# One nanobody against a mixed patch of the RES domain

Here is the chemical problem. The site on our target puts two kinds of surface side by side. Some of it is greasy and aromatic: W78, F83 and Y124, with I79, L113 and L122 nearby. The rest is charged: R77 is basic, while E75, D82, E103 and D110 are acidic. Running through it are strands whose backbone can hydrogen-bond. A binder has to cover the grease without leaving the polar groups unanswered.

The target is a RES domain-containing protein from Cytophagales, and the sequence shown may be one domain of it: MKVYRILKEPYWHDPLSVIGAEIAGGRWNPPGIGILYTSTSPALALLETMVHFPRVSYDQLPRLRLFTLDIPDGEVRWIHPDFLPADWAHPTALPITQQVLMEWLQHPVDFGLGLPSAVMDLSYNILLHPRHPLYQTITIVGEQNIALDKRLWTSS

The binder is a nanobody, numbered here simply from its first residue to its last: EVQLVESGGGLVQPGGSLRLSCAASGRIFSLSTMGWFRQAPGQEREFVALIFIGGSFTDYSDSAKGRFTISRDNAKNTVYLQMNSLKPEDTGVYFCAATLPDDPNRLYWGQGTQVTVSS

In silico complex, binder last:
Amino acid sequence: MKVYRILKEPYWHDPLSVIGAEIAGGRWNPPGIGILYTSTSPALALLETMVHFPRVSYDQLPRLRLFTLDIPDGEVRWIHPDFLPADWAHPTALPITQQVLMEWLQHPVDFGLGLPSAVMDLSYNILLHPRHPLYQTITIVGEQNIALDKRLWTSS
Amino acid sequence: EVQLVESGGGLVQPGGSLRLSCAASGRIFSLSTMGWFRQAPGQEREFVALIFIGGSFTDYSDSAKGRFTISRDNAKNTVYLQMNSLKPEDTGVYFCAATLPDDPNRLYWGQGTQVTVSS
């Protein structure tokens, strides 16, 4: 199956690196644990990237590259929002969501988890575990520079 | 399609135990996660426990932690909920639920099994 990841220019050389998530943490992992965050569509990957853009003018936005990854079919376990803690998408839930997957983060029997996006309802991100044996099977099947449509960004 | 059939409900005294079963049939090789929910009369359905199809990850509601254990028998395509130290507030209809990869926004539900905890 295809999954998508957008990276800013300094990080294009290693699209499968989990170091950023390991240093800063993410919604689903505390700092100290590296996980690869991907999206089920290029549009979702863009939305997930845009929410972390600096408050700068359009011409000062970071240059972006879209990576298309191919992963084995049937190796992603999907979690419906009703199985998640209440208000999981709210920023105040971040300490809870960073811990909720701790058993999997420590002992990754499953290759990937499909988790709801906090940015776009009915849409899923896919977390891939770098310590799972199948991580070595991820292939980069496409990469392309992308530009945000100027109408989507009006900050100065 | 997937069909989910719960069993093992019943009447039990406070402090007692029950083991619920959920047998999955149909397109079972596509199952992603399975779990248990419960609904008391006049209340919303609430999360109890979940398990991944591989059985390595489990999670529980606060009310279930330490008393309930979810497990899976992959050979039988069956998920269990072992309920110990039962309380009157555990009374309700217990539903099995599952997700499929082709529509992760949909939950598939069983018919439910009644659990009653009373003296």
């Amino acid at each position: 199956m295809k999954v998508y990841r957008i990276l800013k220019e300094p990080y294009w050389h290693d699209p499968l690196s989990v170091i950023g998530a390991e240093i800063a943490g993410g919604r689903w992992n505390p700092p100290g644990i590296g996980i690869l965050y991907t999206s089920t569509s290029p549009a979702l990957a863009l939305l997930e990237t845009m929410v972390h853009f600096p408050r700068v003018s359009y011409d000062q936005l970071p240059r972006l590259r879209l990576f298309t990854l191919d992963i084995p079919d049937g190796e992603v376990r999907w979690i419906h929002p009703d199985f998640l803690p209440a208000d999981w998408a709210h920023p105040t839930a971040l300490p809870i969501t960073q811990q909720v997957l701790m058993e999997w983060l420590q002992h990754p029997v499953d290759f990937g988890l499909g988790l709801p996006s906090a940015v776009m309802d009915l849409s899923y991100n896919i977390l891939l575990h770098p310590r799972h044996p199948l991580y070595q099977t991820i292939t980069i099947v496409g990469e392309q520079n992308i530009a945000l449509d100027k109408r989507l960004w009006t900050s100065s | 399609e997937v069909q989910l059939v719960e069993s093992g409900g019943g009447l039990v005294q406070p402090g007692g135990s029950l083991r619920l079963s959920c047998a999955a049939s149909g397109r079972i090789f596509s199952l992603s996660t399975m779990g248990w929910f419960r609904q008391a009369p006049g209340q919303e359905r609430e999360f109890v426990a979940l398990i991944f199809i591989g059985g390595s990850f489990t999670d529980y509601s606060d009310s279930a932690k330490g008393r309930f254990t979810i497990s899976r028998d992959n050979a039988k395509n069956t998920v269990y909920l072992q309920m110990n130290s039962l309380k009157p507030e555990d009374t309700g209809v217990y539903f099995c639920a599952a997700t499929l990869p082709d529509d992760p926004n949909r939950l598939y539900w069983g018919q439910g099994t009644q659990v009653t905890v009373s003296s």

Everything that follows, shapes and outcomes alike, is computed; nothing has been measured at the bench.

In the starting model, binder F37, F47 and L50 pack against target F83, and F57 reaches V100, L101 and E103. From CDR3, P101 and P104 lie on target W78, and N105 sits by L122. Each step tries a swap on the working design, which changes only when predicted binding improves.

## 1. G35→A

Binder G35 sits at the end of CDR1, and this swap adds a single methyl group. Predicted affinity falls sharply, so the working design remains the starting one. Before the swap, G35 only grazes target F83. Afterwards, the model finds no placement of the binder it can trust, so there are no new contacts to read. Perhaps there is little room for even a small addition here, though the old contacts alone don't prove it.

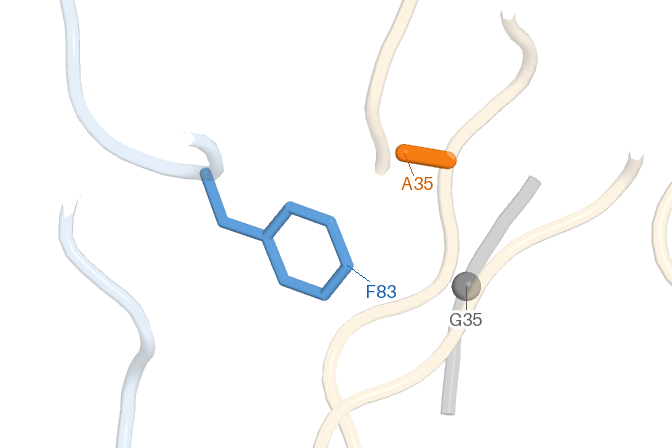
Close-up of G35→A near target F83, with the old side chain in gray, the new one in orange and the target in blue. In every panel, a dashed line is a polar contact in that particular model; a bond that most other predictions lack is treated as absent in the text.

## 2. G35→A + F52→L + T58→P

The same CDR1 swap now comes with two in CDR2. F52→L trades an aromatic ring for a smaller greasy chain, and T58→P brings in a rigid proline. Computed binding goes down by a large margin, and the working design is unchanged. Originally F52 packs on target I79 and L113, while T58 lightly touches E103. The trio has no reliable pose. G35→A alone already does this much damage, so we can't tell what the CDR2 swaps add.

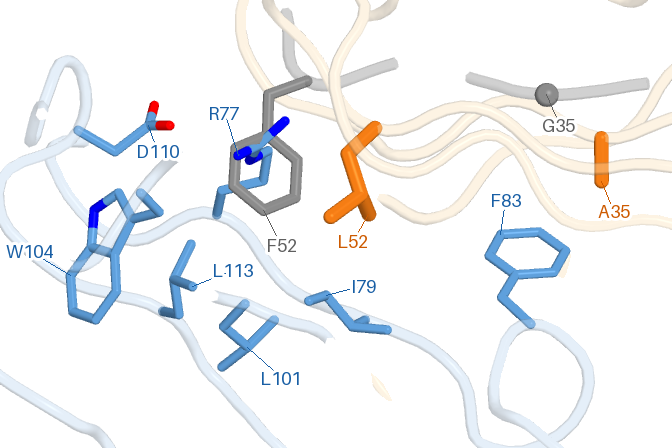
Close-up of G35→A and F52→L, with target residues including I79, F83 and L113.

## 3. T33→I

T33, in CDR1, is small and can hydrogen-bond through its side chain; isoleucine is bulkier and purely greasy. The result is a steep drop in predicted affinity, and the swap is not kept. In the working design, T33's side chain hydrogen-bonds to the backbone of target W78. I33 cannot replace that bond, which is a likely part of the loss. The model gives no dependable pose to show what else shifts.

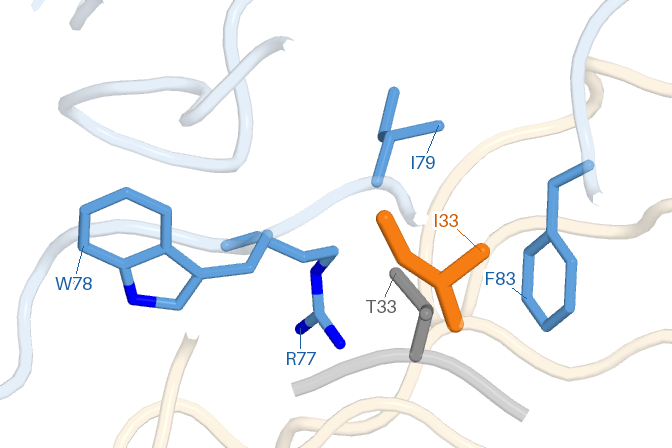
Close-up of T33→I, with target R77, W78, I79 and F83.

## 4. P104→F

P104 lies in CDR3, against the aromatic part of the site. Would a larger aromatic ring do better there? Computed binding drops heavily, and P104 stays. The proline packs on target W78 and Y124, and its backbone hydrogen-bonds to Y124. With F104 the predicted placement falls apart. One plausible reading is that the snug spot filled by proline has no space for a bulky ring.

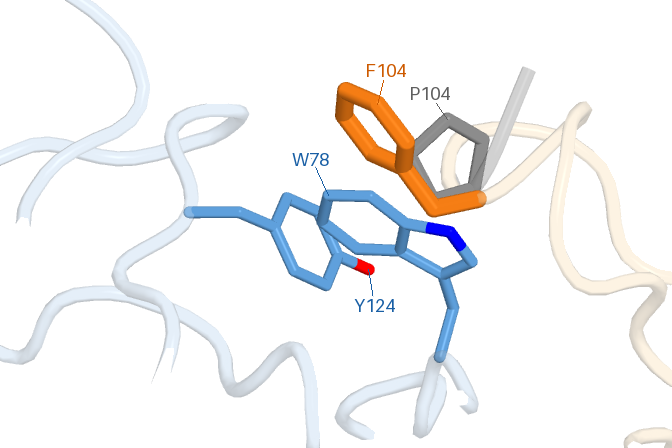
Close-up of P104→F, with target W78 and Y124.

## 5. P101→N

Also in CDR3, P101 packs on target W78. Asparagine gives up proline's greasy ring for a polar side chain. Predicted affinity rises, and N101 enters the working design. Its backbone now hydrogen-bonds to W78. The change has costs: binder S32 no longer packs on R77 and W78, and F57 lets go of V100. In return, F52 now packs on R77. A polar residue probably suits this stretch of strand backbone better than a greasy one.

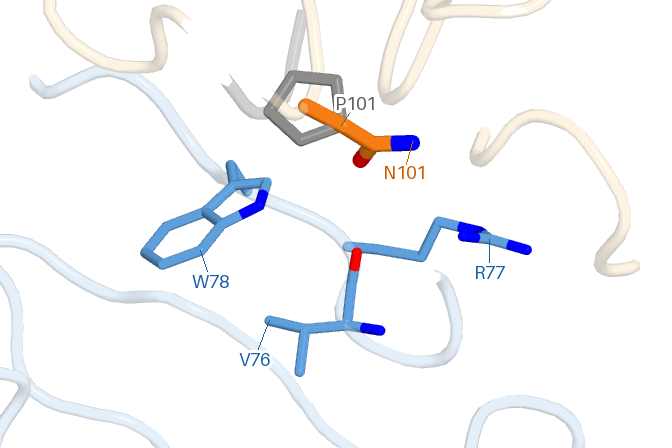
Close-up of P101→N, with target V76, R77 and W78.

## 6. T33→W + F52→Q + T58→N

On the N101 design, three swaps arrive together: a large aromatic at 33 in CDR1, and polar side chains at 52 and 58 in CDR2. Computed binding plunges, and all three are dropped. Beforehand, T33 hydrogen-bonds to the backbone of target W78 and packs on F83. F52 packs on R77, I79 and L113, and T58 brushes E103. None of this can be followed into the variant, whose pose is not credible. Putting polar Q52 on a greasy patch may hurt, but the three swaps are never separated.

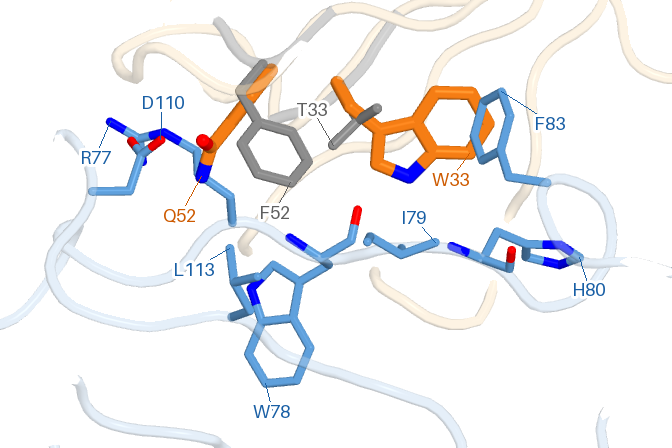
Close-up of T33→W and F52→Q, with the variant laid onto the earlier design's pose, near target residues including W78, F83 and L113.

## 7. G35→A

The methyl group at position 35 returns, now with N101 in place. Predicted affinity falls again, though less steeply than on the starting design, and G35 is retained. This time the pose holds. A35 packs on target F83, where glycine only grazed it, and binder T99 also picks up packing on F83. On paper those are gains, so the contacts don't explain the decline.

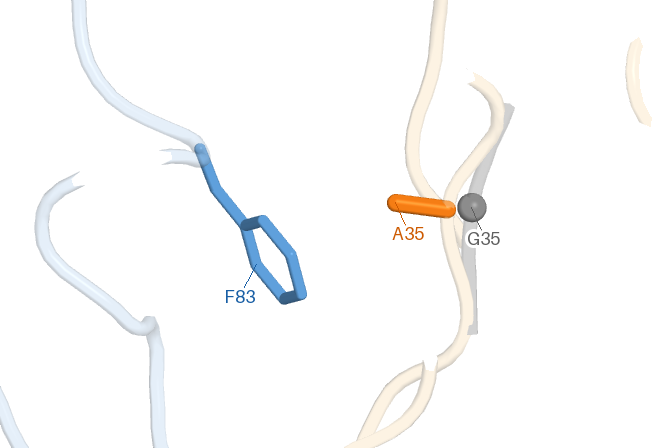
Close-up of G35→A on the N101 design, with target F83.

## 8. S32→E + D59→G + T99→S

This step puts a negative charge in CDR1, removes one from CDR2 and trims a methyl group from CDR3. Computed binding goes down, and the working design carries on without them. E32 packs on target R77 and W78 and keeps the side-chain hydrogen bond to W78's backbone that S32 had. G59 and S99 lose the light touches of D59 and T99. Elsewhere, N105 gains a hydrogen bond to Y124, but F57 leaves E103 and N101 loses its backbone hydrogen bond to W78. That last loss may matter most, although no single swap can be blamed.

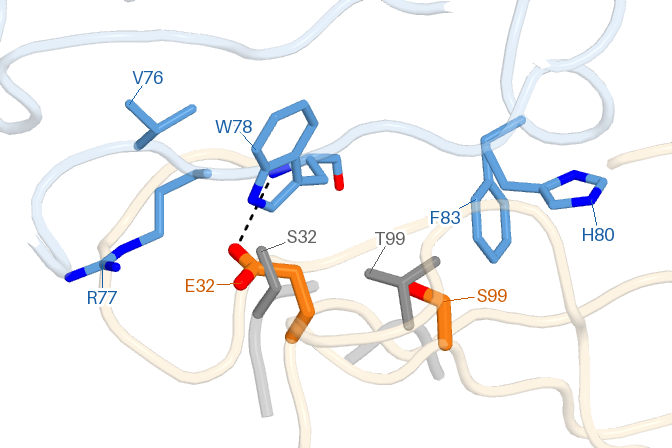
Close-up of S32→E and T99→S, with target residues including R77, W78 and F83.

## 9. P104→R

Back at P104, the swap is now to a long, positively charged arginine. Predicted affinity collapses, and the proline remains. P104 has been packing on target W78 and Y124, with a backbone hydrogen bond to Y124. R104 leaves the model without a convincing pose. As with phenylalanine, a side chain much larger than proline seems poorly accommodated.

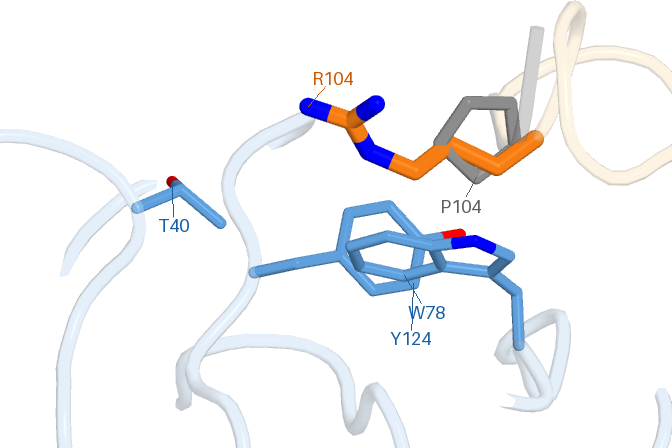
Close-up of P104→R, with target T40, W78 and Y124.

## 10. L31→K

L31 is a greasy CDR1 residue with no steady contact to the target. Lysine is long and positive, and the neighborhood offers both acidic D110 and basic R77. Predicted affinity rises, and K31 joins the working design. It forms a salt bridge with target D110 and a backbone hydrogen bond to R77, despite sitting near R77's like charge. S32 now hydrogen-bonds to R77 through its backbone, and T99 packs on F83. Some bonds go: those from S32 and T33 to W78's backbone, and N105's backbone bond to H80. The new salt bridge is the likeliest source of the gain.

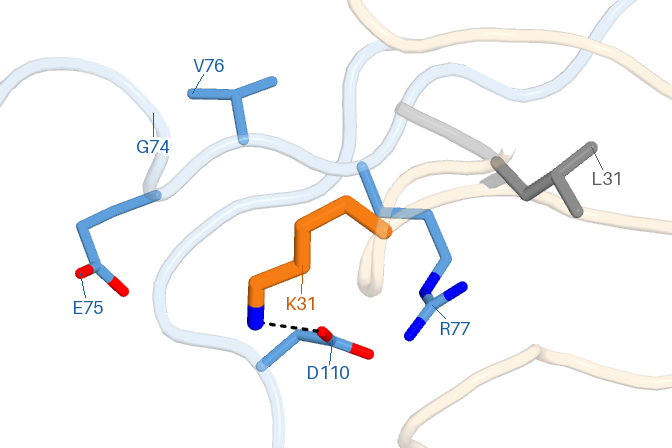
Close-up of L31→K, with the old binder laid onto the new pose, near target residues including E75, R77 and D110.

## 11. S56→Y + A97→Y + P104→W

Three small or compact residues become large aromatics: S56 in CDR2, and A97 and P104 in CDR3. Computed binding falls a long way, and none is carried forward. S56 had lightly touched target E103 and V109, A97 had grazed F83, and P104 had its usual hold on W78 and Y124. The variant yields no trustworthy pose. Crowding is a fair guess, but the trio can't show which ring causes the trouble.

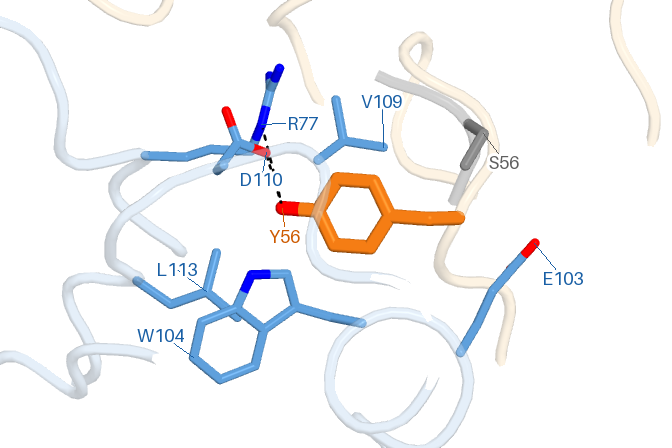
Close-up of S56→Y, with target residues including R77, E103 and V109.

## 12. P104→K

Lysine takes its turn at 104. Predicted affinity falls sharply once more, and P104 holds its place. Here the pose survives, so we can look inside. K104 keeps everything the proline had: packing on target W78 and Y124, and the backbone hydrogen bond to Y124. The damage shows next door, where N105 loses both its packing on L122 and its side-chain hydrogen bond to L122's backbone. The longer residue may be disturbing its neighbor.

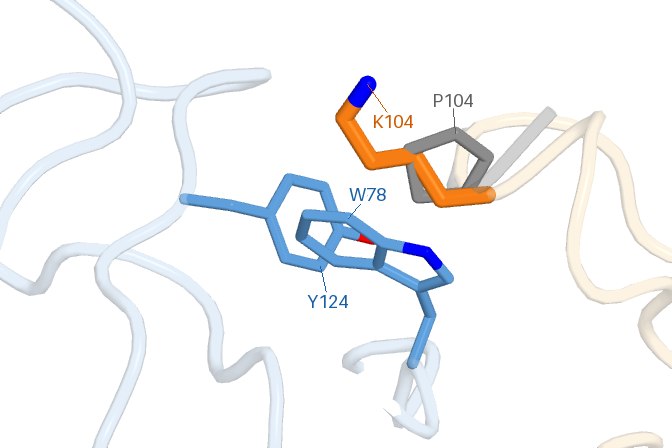
Close-up of P104→K, with target W78 and Y124.

## 13. L50→I + T99→I + N105→L

One swap reshapes a greasy CDR2 residue, and two make CDR3 greasier. The outcome is a large fall in computed binding, and the working design stands. L50 packs on target F83, T99 on H80 and F83, and N105 both packs on L122 and hydrogen-bonds to its backbone. No reliable pose follows the swaps. L105 can't make N105's side-chain hydrogen bond, which could contribute, but the three changes remain tangled together.

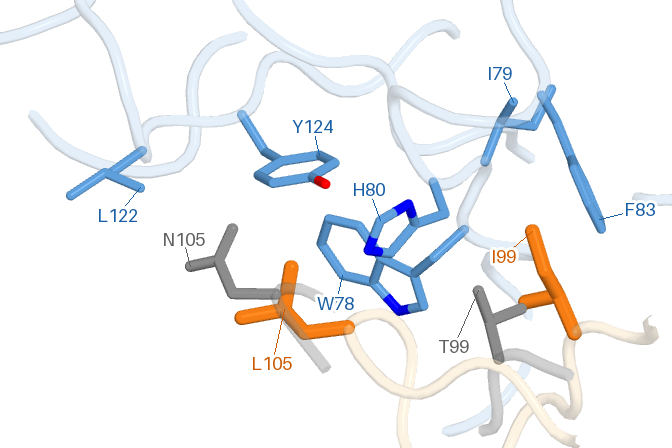
Close-up of T99→I and N105→L, with target residues including H80, F83 and L122.

## 14. T99→N

T99 sits early in CDR3, and here it alone becomes the more polar asparagine. Predicted affinity falls, so threonine stays for now. Yet the local picture looks richer: N99 still packs on target H80 and F83, and its side chain adds a hydrogen bond to H80's backbone. The listed contacts give no reason for the drop, a reminder that an extra hydrogen bond doesn't guarantee a better prediction.

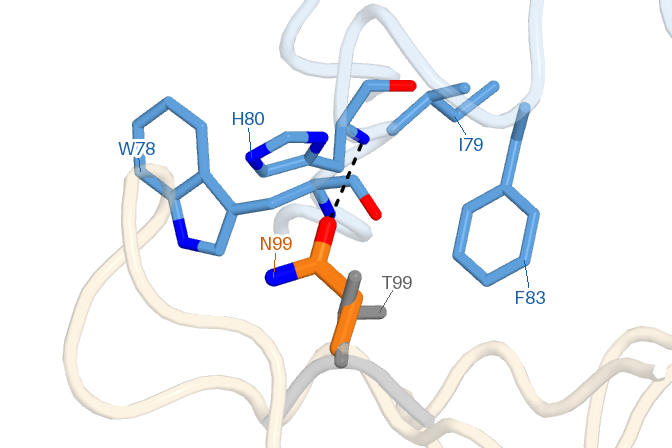
Close-up of T99→N, with target W78, I79, H80 and F83.

## 15. T33→V + S56→G + T99→N

N99 is back, this time with a greasy valine at 33 and a bare glycine at 56. Computed binding goes up, and all three swaps enter the working design. V33 packs on target R77 and F83, where T33 had only F83. G56 gives up a faint touch on E103 and V109, and N99 now merely skims W78 and F83. Around them, K31 packs on E75 and R77, and N101's side chain hydrogen-bonds to W78's backbone. V33's added greasy contact may help. T33 had already lost its hydrogen bond to W78 when K31 came in, so valine gives up less here than isoleucine did earlier. Still, the credit belongs to the set.

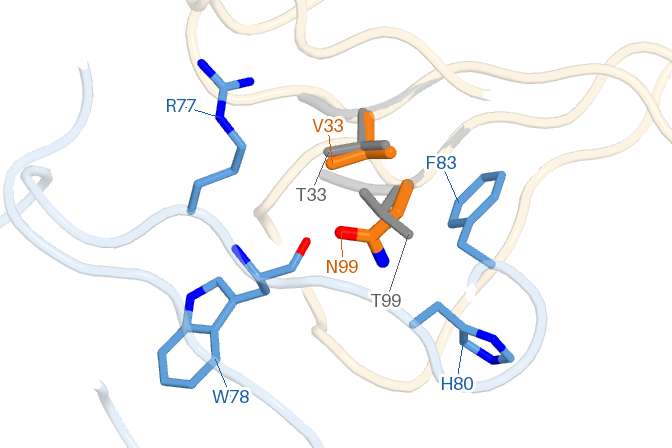
Close-up of T33→V and T99→N, with target R77, W78, H80 and F83.

## 16. G54→A

G54, in CDR2, lightly touches target R77 and V109, and alanine adds one methyl group. Predicted affinity falls, and glycine is kept. The backbone hydrogen bonds to R77 are reshuffled: A54 and S30 each gain one, while I53 loses its own. That looks like a fair trade or better, so the contacts leave the decline unexplained.

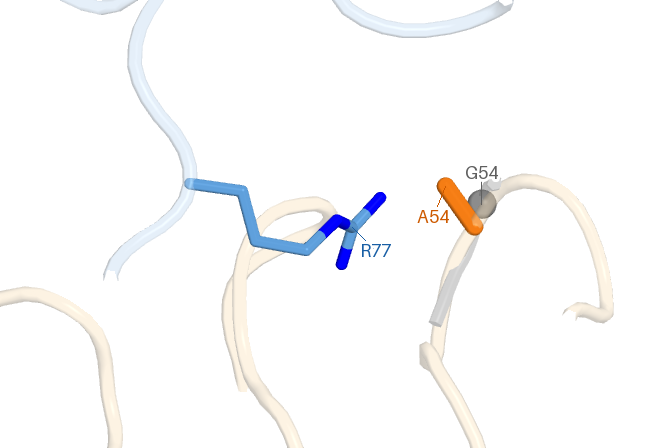
Close-up of G54→A, with target R77.

## 17. R106→K

R106, near the end of CDR3, barely meets target H80. Lysine keeps the positive charge on a different side chain. Computed binding hardly moves, and the working design keeps its arginine. K106 has the same faint touch on H80. With the charge preserved and so little contact at stake, a flat result is what we might expect.

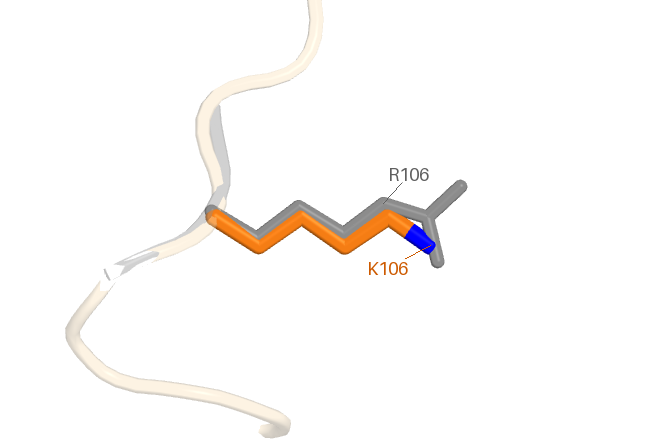
Close-up of R106→K, where no target residue is close enough to be drawn.

## What this target wants

The best design overall is the one from step 15, carrying L31→K, T33→V, S56→G, T99→N and P101→N. Its predicted affinity is far above the starting design's, and its modelled interface is confident: EVQLVESGGGLVQPGGSLRLSCAASGRIFSKSVMGWFRQAPGQEREFVALIFIGGGFTDYSDSAKGRFTISRDNAKNTVYLQMNSLKPEDTGVYFCAANLNDDPNRLYWGQGTQVTVSS

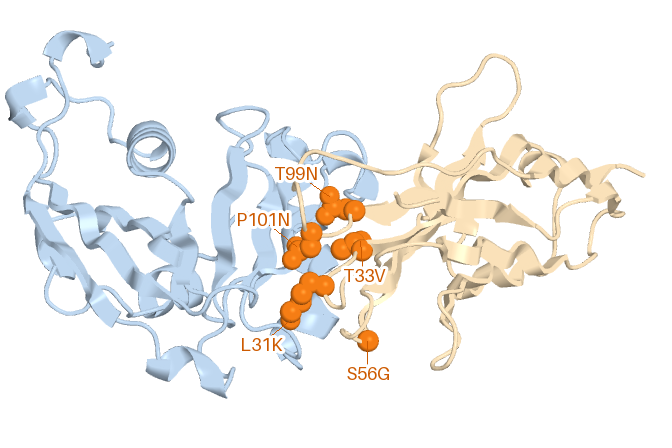
The whole final complex, with the target in pale blue, the binder in pale orange and the side chains that differ from the start as orange spheres.

The predictions favor a greasy center with polar contacts around it. Binder F37, F47, L50 and V33 gather on target F83, while F52 covers I79 and L113. Those positions call for greasy side chains, though 50 and 52 were changed only in groups, and F37 and F47 never were. At 33, the fit depends on context: isoleucine fails while threonine still holds W78's backbone, and valine succeeds only as part of a set.

At position 31, a positive side chain is favored, within reach of D110 and E75. At 101, asparagine is favored over proline, and in the final model its side chain hydrogen-bonds to the backbone of V76 and W78. N105 looks worth keeping for its polar and packing contacts around L122 and Y124, though its only swap came in a group.

Avoid replacing P104: phenylalanine, arginine and lysine each fail alone, and tryptophan fails in company. Leave G35 and G54 as glycine, since even one added methyl group lowers predicted affinity. Treat N99 with caution, because it hurts alone and appears in the best design only alongside V33 and G56. Position 106 matters little, at least between arginine and lysine.